An aspartate on a helix, surrounded by aromatic and aliphatic side chains, marked the binding site on the target, a PqqD family protein from Altererythrobacter. The site extended from this helical surface to a neighbouring β-strand, and the binder was a 117-residue nanobody. All structures and effects on binding described here were predicted by computer, and none was measured in the laboratory.

Target sequence: MNAIIKQQADLIETQVDDELVIVSLVNGEFYSLKDTGLAIWQAIDGTRDEASLISTLASKCGAPEVEIAEDVQTFLSDLELNGFIKSR

Starting nanobody sequence: QVQLVESGGGLVQSGDSLRLSCTASGREVSFKSMGWYRQAPGKRRELVADITSGGSTNYADSVKGRFTISRDNTKDTVYLQMNSLKPEDTAVYYCNAVSASGSLEYWGKGTQVTVSS

The two are predicted to dock like this:
């Protein structure tokens, strides 16, 4: 069971209207999240592995896990590619 | 990590042309779309133009007929050809890319375009 951990020490997060703006302290680039991506990001609390994260989000959305799993997995890959998360 | 690097901004006179370019560097990634936004002082950031991986383009009404977006399929580069520039086009122009998931957006640091009358 590998909890997903945000690399928050490397990031500055600022809410601007309906978007979360992220600035990386590692490379100085900036990024944004909204809608589904923001909801997934907010559900990463340092205690959930991928399966638990999918389960939690499915429950919140009132949707079967199978309907959201691929979207969550793809987004986690985007986050990992950019160094925003890692597994413990 | 993915970086977007803009170039081509500057100071020009009304009626002039400029060509902006934006190259994605870092890891090789597939984007759903790339494009350009702009933000003038005191205004919200607005879409100028974007182009999908399939080549479909979309333009703000204020730039239709004057601006053309294109993409180099052999490089992760998008271009904005800006013709018949007006003082109203003065803004910081930001390159934008949408991740394969559609849920993460990447932003360049912006390039200043200033159009004097």
């Amino acid at each position: 069971m590998n909890a997903i951990i945000k690399q928050q020490a490397d990031l500055i997060e600022t809410q601007v209207d309906d978007e979360l703006v992220i600035v990386s302290l590692v490379n100085g680039e900036f990024y944004s999240l909204k809608d589904t991506g923001l909801a997934i990001w907010q559900a990463i609390d340092g205690t959930r592995d991928e399966a638990s994260l999918i389960s939690t989000l499915a429950s919140k959305c009132g949707a079967p896990e199978v309907e959201i799993a691929e979207d969550v997995q793809t987004f986690l890959s985007d986050l990992e590619l950019n160094g925003f998360i890692k597994s413990r | 990590q993915v970086q977007l690097v803009e170039s081509g901004g500057g100071l020009v006179q009304s009626g002039d042309s400029l060509r902006l370019s934006c190259t994605a560097s870092g890891r090789e990634v597939s984007f759903k779309s790339m494009g350009w936004y702009r933000q003038a002082p005191g205004k919200r950031r607005e879409l100028v133009a974007d182009i999908t991986s399939g080549g479909s383009t979309n333009y703000a009404d204020s730039v239709k007929g004057r601006f053309t977006i294109s993409r180099d399929n052999t490089k992760d580069t998008v271009y904005l050809q800006m013709n018949s520039l007006k003082p109203e086009d003065t803004a910081v122009y930001y390159c934008n890319a949408v991740s394969a998931s559609g849920s993460l957006e990447y932003w360049g640091k912006g390039t200043q375009v200033t159009v004097s009358s």

Residues were numbered sequentially along each chain, without an antibody numbering scheme. In the starting model, CDR3 residues S99 and S101 hydrogen-bonded to that aspartate, target D78. Binder S101 also rested against target T74 and F75, S103 against F75, and L104 against L33 and D78. Binder E105 and W107 formed backbone hydrogen bonds with target S32 and F30, respectively, while Y106 lay against target Y31 and hydrogen-bonded to N82. Further out, CDR1 residue R27 touched target L81, and framework residues R45 and K109 formed salt bridges with target E19 and E29.

All mutations were in the binder. Each mutant was made from and compared with the reference, the best design up to that point, initially the starting sequence.

After R27E+S99D+L104I, the binder was predicted to hold the target far more loosely than the reference did. No reliable arrangement of the complex emerged, so the new contacts could not be assessed. S99D put a carboxylate where a hydroxyl had bonded to target D78, making repulsion a plausible cause, although the other mutations may have contributed.

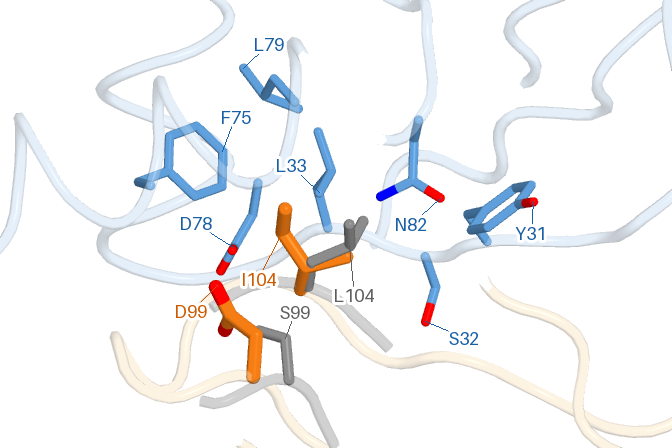
L104I and S99D near target L33, F75, D78 and N82, with old side chains in gray, new ones in orange and target residues in blue. Only one of the repeated predictions is pictured each time, with dashes for its possible hydrogen bonds; a bond that most other predictions lack is treated as absent in the text.

S101K gave a worse binder in the prediction. The lysine formed salt bridges with target E70 and D71 and still touched T74, but gave up the serine's contact with F75 and its hydrogen bond to D78. Binder S99 also lost its bond to D78. The new charge pairs apparently did not make up for the loosened hold on this aspartate.

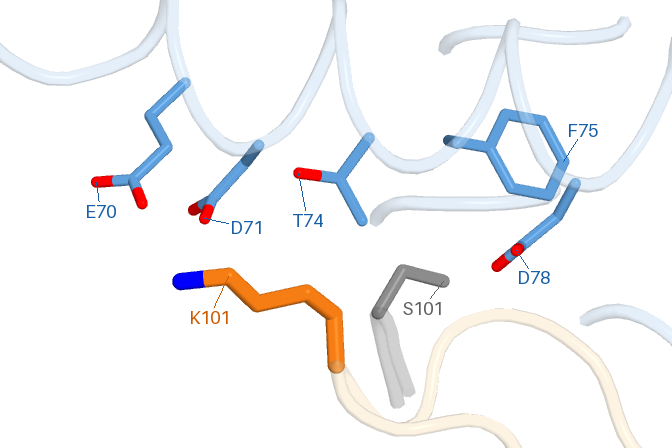
S101K with target E70, D71, T74, F75 and D78.

The S103L variant showed improved predicted binding. The serine had touched only target F75, whereas the leucine also reached T36 and G37 on an adjacent helix. Glycine has no side chain and leaves room beside the phenylalanine ring, so the leucine probably gained by covering this nonpolar patch. S103L was carried forward as the reference.

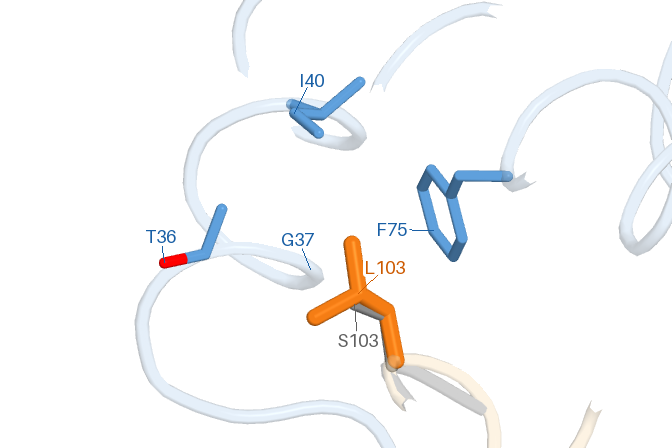
S103L with target T36, G37, I40 and F75.

The mutant L103R+L104M+E105V was classed as strongly affinity-reducing by the prediction, and its position on the target was uncertain. Previously, L103 had covered target T36, G37 and F75, and L104 had met L33, D78 and F84. A charged arginine would seem poorly suited to the patch around F75, but its effect could not be separated from those of the neighbouring changes.

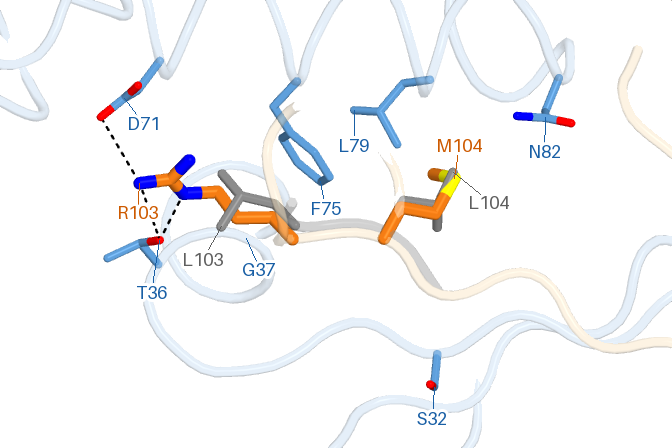
L104M and L103R near target T36, G37, F75 and L79.

When introduced into the reference, R27K+S99A+Y106T impaired modelled binding. A99 still touched target D78 but had no hydroxyl to bond with it. T106 stayed against target Y31 but lost the tyrosine's contact and hydrogen bond with N82, and K27 no longer reached target L81. A new backbone hydrogen bond from binder V2 to target Y31 apparently did not offset these losses, whose individual costs remained unknown.

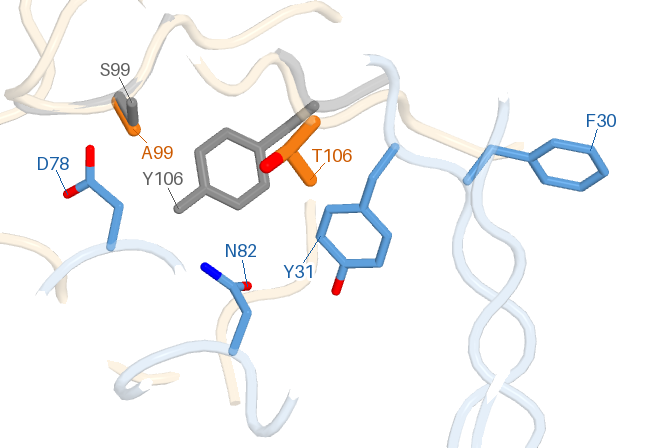
Y106T and S99A with target F30, Y31, D78 and N82.

With S101R, the binder was expected to grip the target more loosely than the reference did. Like lysine, arginine paired with target E70 and D71 while abandoning F75 and the hydrogen bonds to D78. Binder L103 gained a contact with D71, but S99 and L104 both lost touch with D78. A long basic side chain here seemed to draw the loop away from the aspartate.

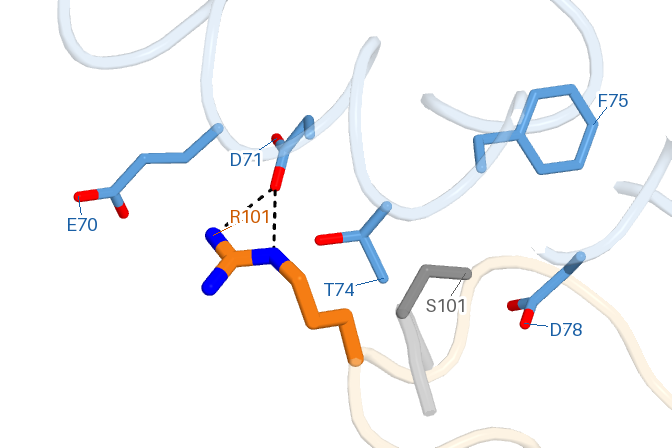
S101R with target E70, D71, T74, F75 and D78.

S101Y produced a much worse binder by prediction, and the complex could not be modelled with confidence. The serine had sat against target T74 and F75 while bonding to D78 through both backbone and side chain. A tyrosine ring was probably too large for that arrangement, and its hydroxyl too far from the backbone to stand in for the serine's.

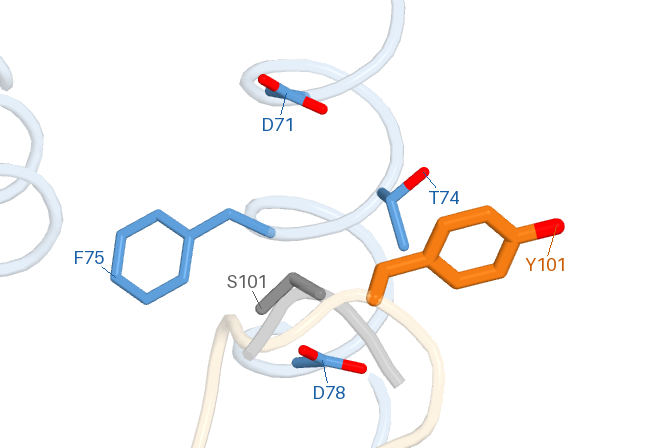
S101Y laid onto the earlier design's pose, with target D71, T74, F75 and D78.

The A100W variant showed greatly reduced computed binding. Alanine and tryptophan alike only grazed target T74 and D78, so the contacts did not explain the result. The bulky ring may have disturbed the loop between S99 and S101 while adding no useful interface.

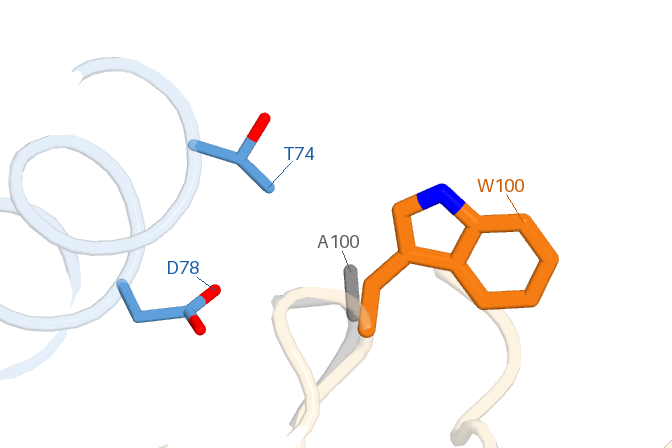
A100W with target T74 and D78.

For R27K+L104I+E105D, the predicted classification was affinity-reducing. I104 kept target L33 and D78 and added Y31 and F75, but lost F84, while K27 merely brushed target L81. D105 retained the backbone bond to target S32 and no longer lay close to the like-charged E19. The β-branched isoleucine may have fitted less well than leucine, although it was not tested alone.

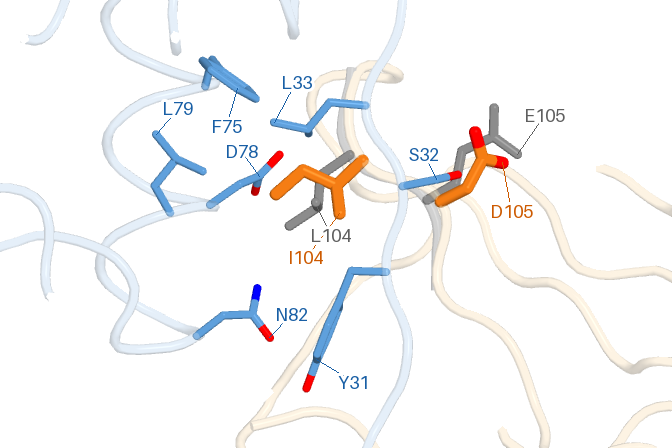
L104I and E105D with target Y31, S32, L33, F75 and D78.

Once introduced, S99K severely impaired predicted binding. The lysine lay against target D78 but formed no salt bridge, and the serine's hydrogen bond disappeared. Opposite charge was therefore not enough, probably because the long side chain could not place its amine where the short hydroxyl had been.

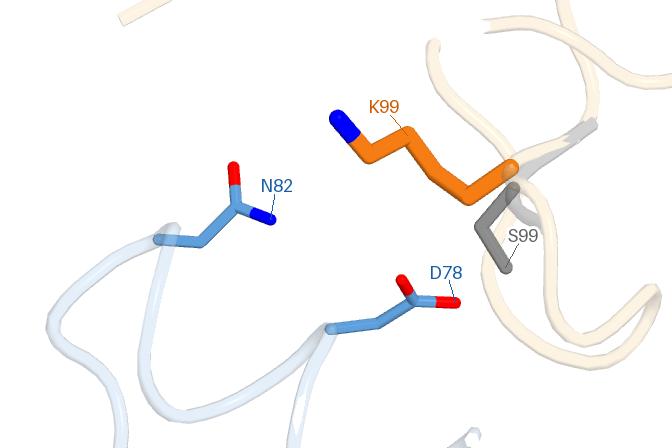
S99K with target D78 and N82.

After V29Y+S101W+L103Y, the modelled hold on the target was far weaker than that of the reference, and no dependable binding geometry was found. Large aromatics had replaced V29 beside target L81, S101 beside D78, and L103 over G37 and F75. Crowding was a likely cause, and the earlier S101Y result suggested that the tryptophan alone might have sufficed.

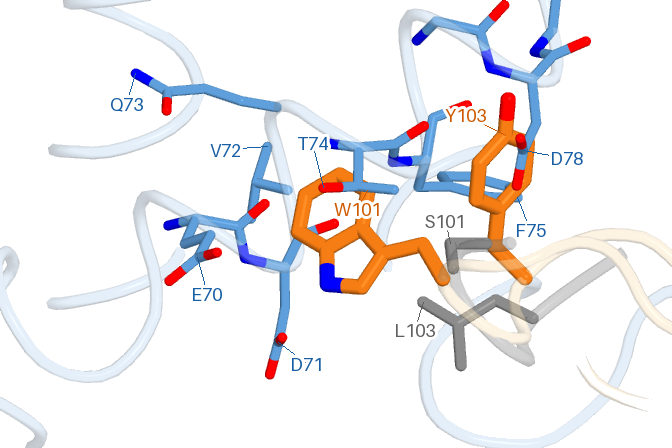
L103Y and S101W laid onto the earlier design's pose, with target D71, T74, F75 and D78.

R27S+A100P+L103I yielded a far poorer predicted binder. S27 lost contact with target L81, and I103 kept target G37 and F75 but not T36. P100, like the alanine, made only glancing contact with T74 and D78. These changes seemed modest for so large a drop. Proline may have constrained the CDR3 backbone unfavourably, but that mutation was not isolated.

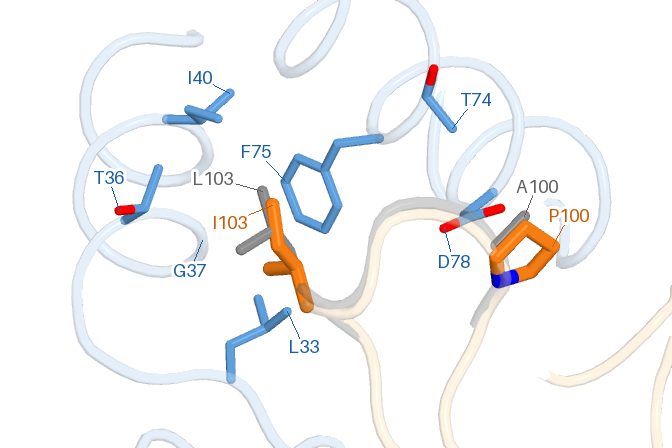
L103I and A100P with target T36, G37, T74, F75 and D78.

The R27L+S101E+E105K variant showed sharply reduced binding in the model. K105 turned an unfavourable approach to target E19 into a salt bridge, though it came close to the positively charged target K34, and L27 scarcely reached target L81. E101 stayed against T74 and F75 but placed a negative charge beside D78, with which binder S99 and L104 lost contact. Repulsion at the aspartate was the most plausible explanation.

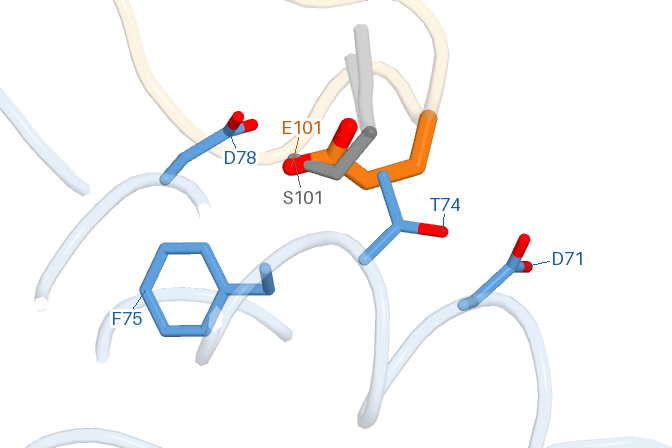
S101E with target D71, T74, F75 and D78.

The mutant L104M was classed as affinity-reducing in the prediction. Methionine touched the same target residues as leucine, namely L33, D78 and F84, so the contacts gave no explanation. The branched, less flexible leucine may simply have matched this largely hydrophobic recess more closely.

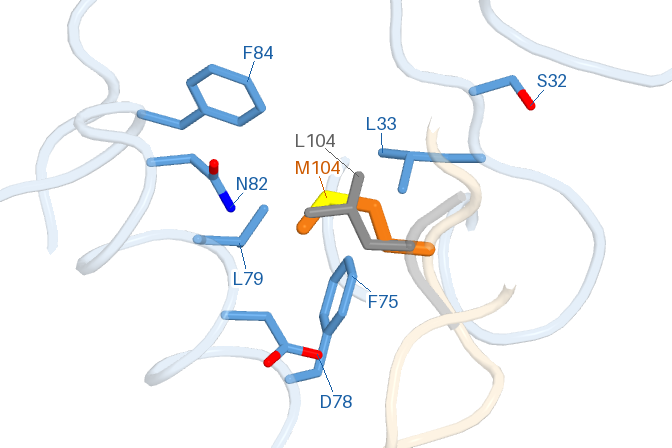
L104M with target L33, F75, D78, L79 and F84.

When placed in the reference, R27N+L104F+E105R weakened computed binding. F104 kept the leucine's partners and added target Y31, F75, L79 and N82, and L103 reached target D71. However, S101 lost F75 and its backbone bond to D78, and S99 lay less closely against D78. N27 preserved the contact with target L81, while R105 approached the like-charged target K34. The larger ring may have gained its contacts by displacing the rest of the loop.

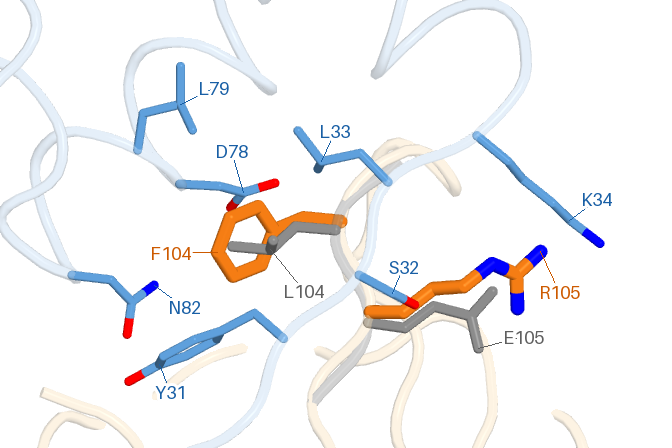
L104F and E105R with target Y31, L33, K34, D78, L79 and N82.

After E28P+V98L+E105S, the binder was predicted to hold the target more tightly than the reference did. Binder positions 28 and 98 made no persistent contact with the target before or after. S105 kept the backbone bond to target S32 and removed the negative charge near target E19, without bringing a positive one near K34. Relief of repulsion was a reasonable inference, but P28 in CDR1 or L98 in CDR3 could also have helped by shaping the loops. All three mutations were carried into the new reference.

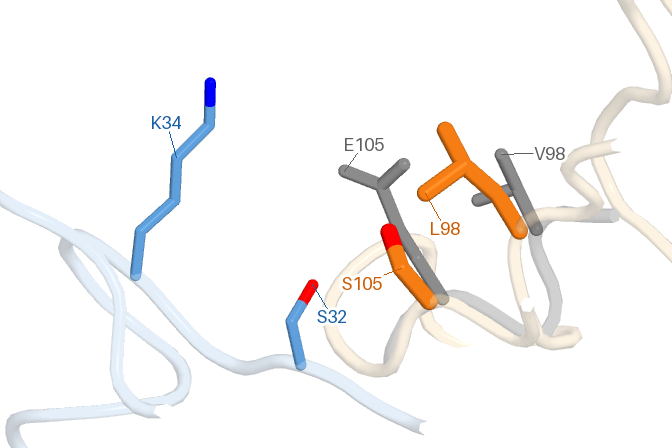
E105S and V98L with target S32 and K34.

S99T resulted in a worse predicted binder. Threonine preserved the contact and hydrogen bond with target D78, but binder S101 lost its backbone bond to that residue. Even an added methyl group appeared sufficient to disturb the loop's fit around the aspartate.

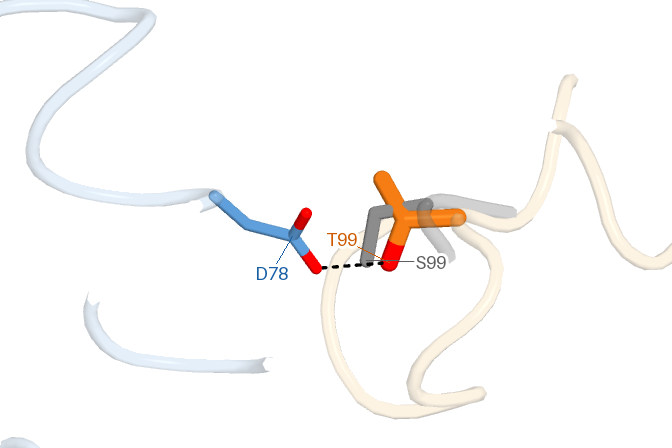
S99T with target D78.

The P28D variant showed essentially unchanged predicted binding and was not retained. Neither side chain engaged the target consistently. Tolerance of an acidic residue here suggested that the proline had not been the main source of the gain from E28P+V98L+E105S.

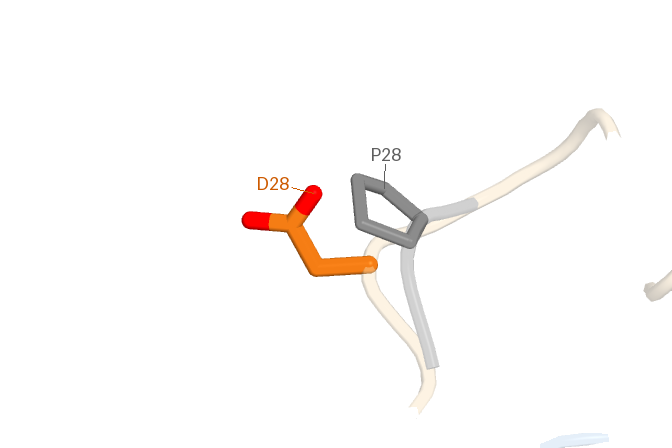
P28D, with no target residue close enough to be drawn.

The mutant F31E+S33T+A100E was classed as affinity-neutral by the prediction, and the reference was kept. Binder positions 31 and 33 remained without lasting target contacts. E100 settled against target T74, which the alanine had only skimmed, and binder K109 gained a contact with target F30. Position 100 thus appeared able to accept a longer, flexible polar side chain, at least in this combination.

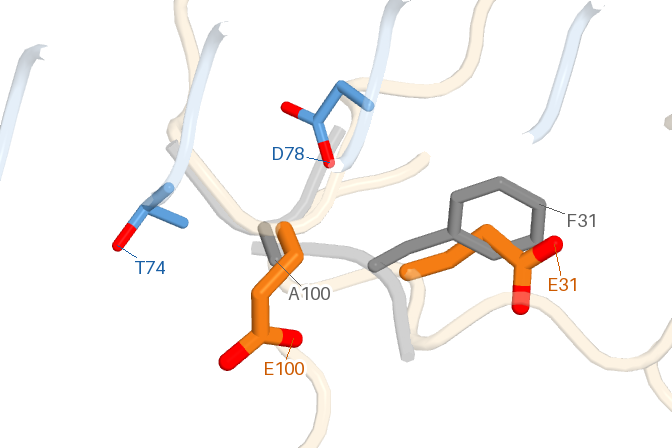
A100E and F31E with target T74 and D78.

The best design overall was E28P+V98L+S103L+E105S, which was predicted to bind far better than the starting nanobody and had a confidently modelled interface.

Final nanobody sequence: QVQLVESGGGLVQSGDSLRLSCTASGRPVSFKSMGWYRQAPGKRRELVADITSGGSTNYADSVKGRFTISRDNTKDTVYLQMNSLKPEDTAVYYCNALSASGLLSYWGKGTQVTVSS

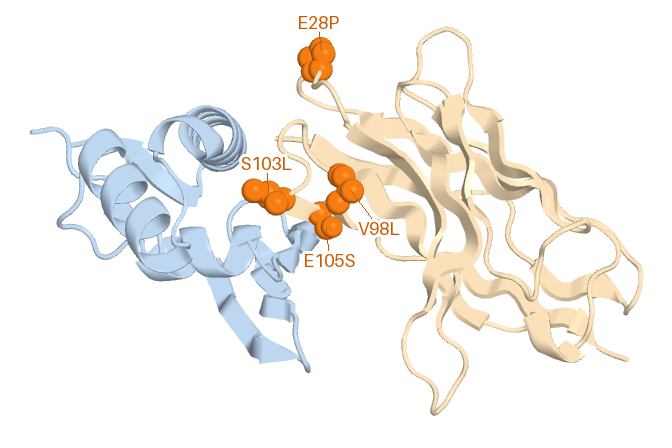
The whole final complex, with the target in pale blue, the binder in pale orange and side chains that differ from the start as orange spheres.

Taken together, the predictions favoured a binder that surrounded target D78 with small hydrogen-bonding side chains. Serine was preferred at binder positions 99 and 101, and every mutant that altered either one had lower predicted affinity, even with threonine at 99 or new salt bridges from 101. Beside them, the models favoured leucine at 103, covering target T36, G37 and F75, and leucine at 104, which finally lay against target Y31, L33 and F84. Position 105 paired with target S32 through its backbone, and a small neutral side chain appeared to suit its place between target E19 and K34, although that change was never tested alone.

The remaining interface came from residues that the final design left unchanged. Binder Y106 met target Y31 and N82, and W107 lay along target F30, Y31 and S32. At the rim, binder Q1 hydrogen-bonded to target N27 and N82, Q3 and K109 engaged target E29, and R44 formed a salt bridge with target D17. Binder positions 28, 31 and 33 seemed tolerant of change.

The predictions argued against acidic, long basic or aromatic side chains at 101, any enlargement at 99, tryptophan at 100, and replacing leucine at 104. Extra contacts were not favoured when they came at the expense of the hydrogen bonds to target D78.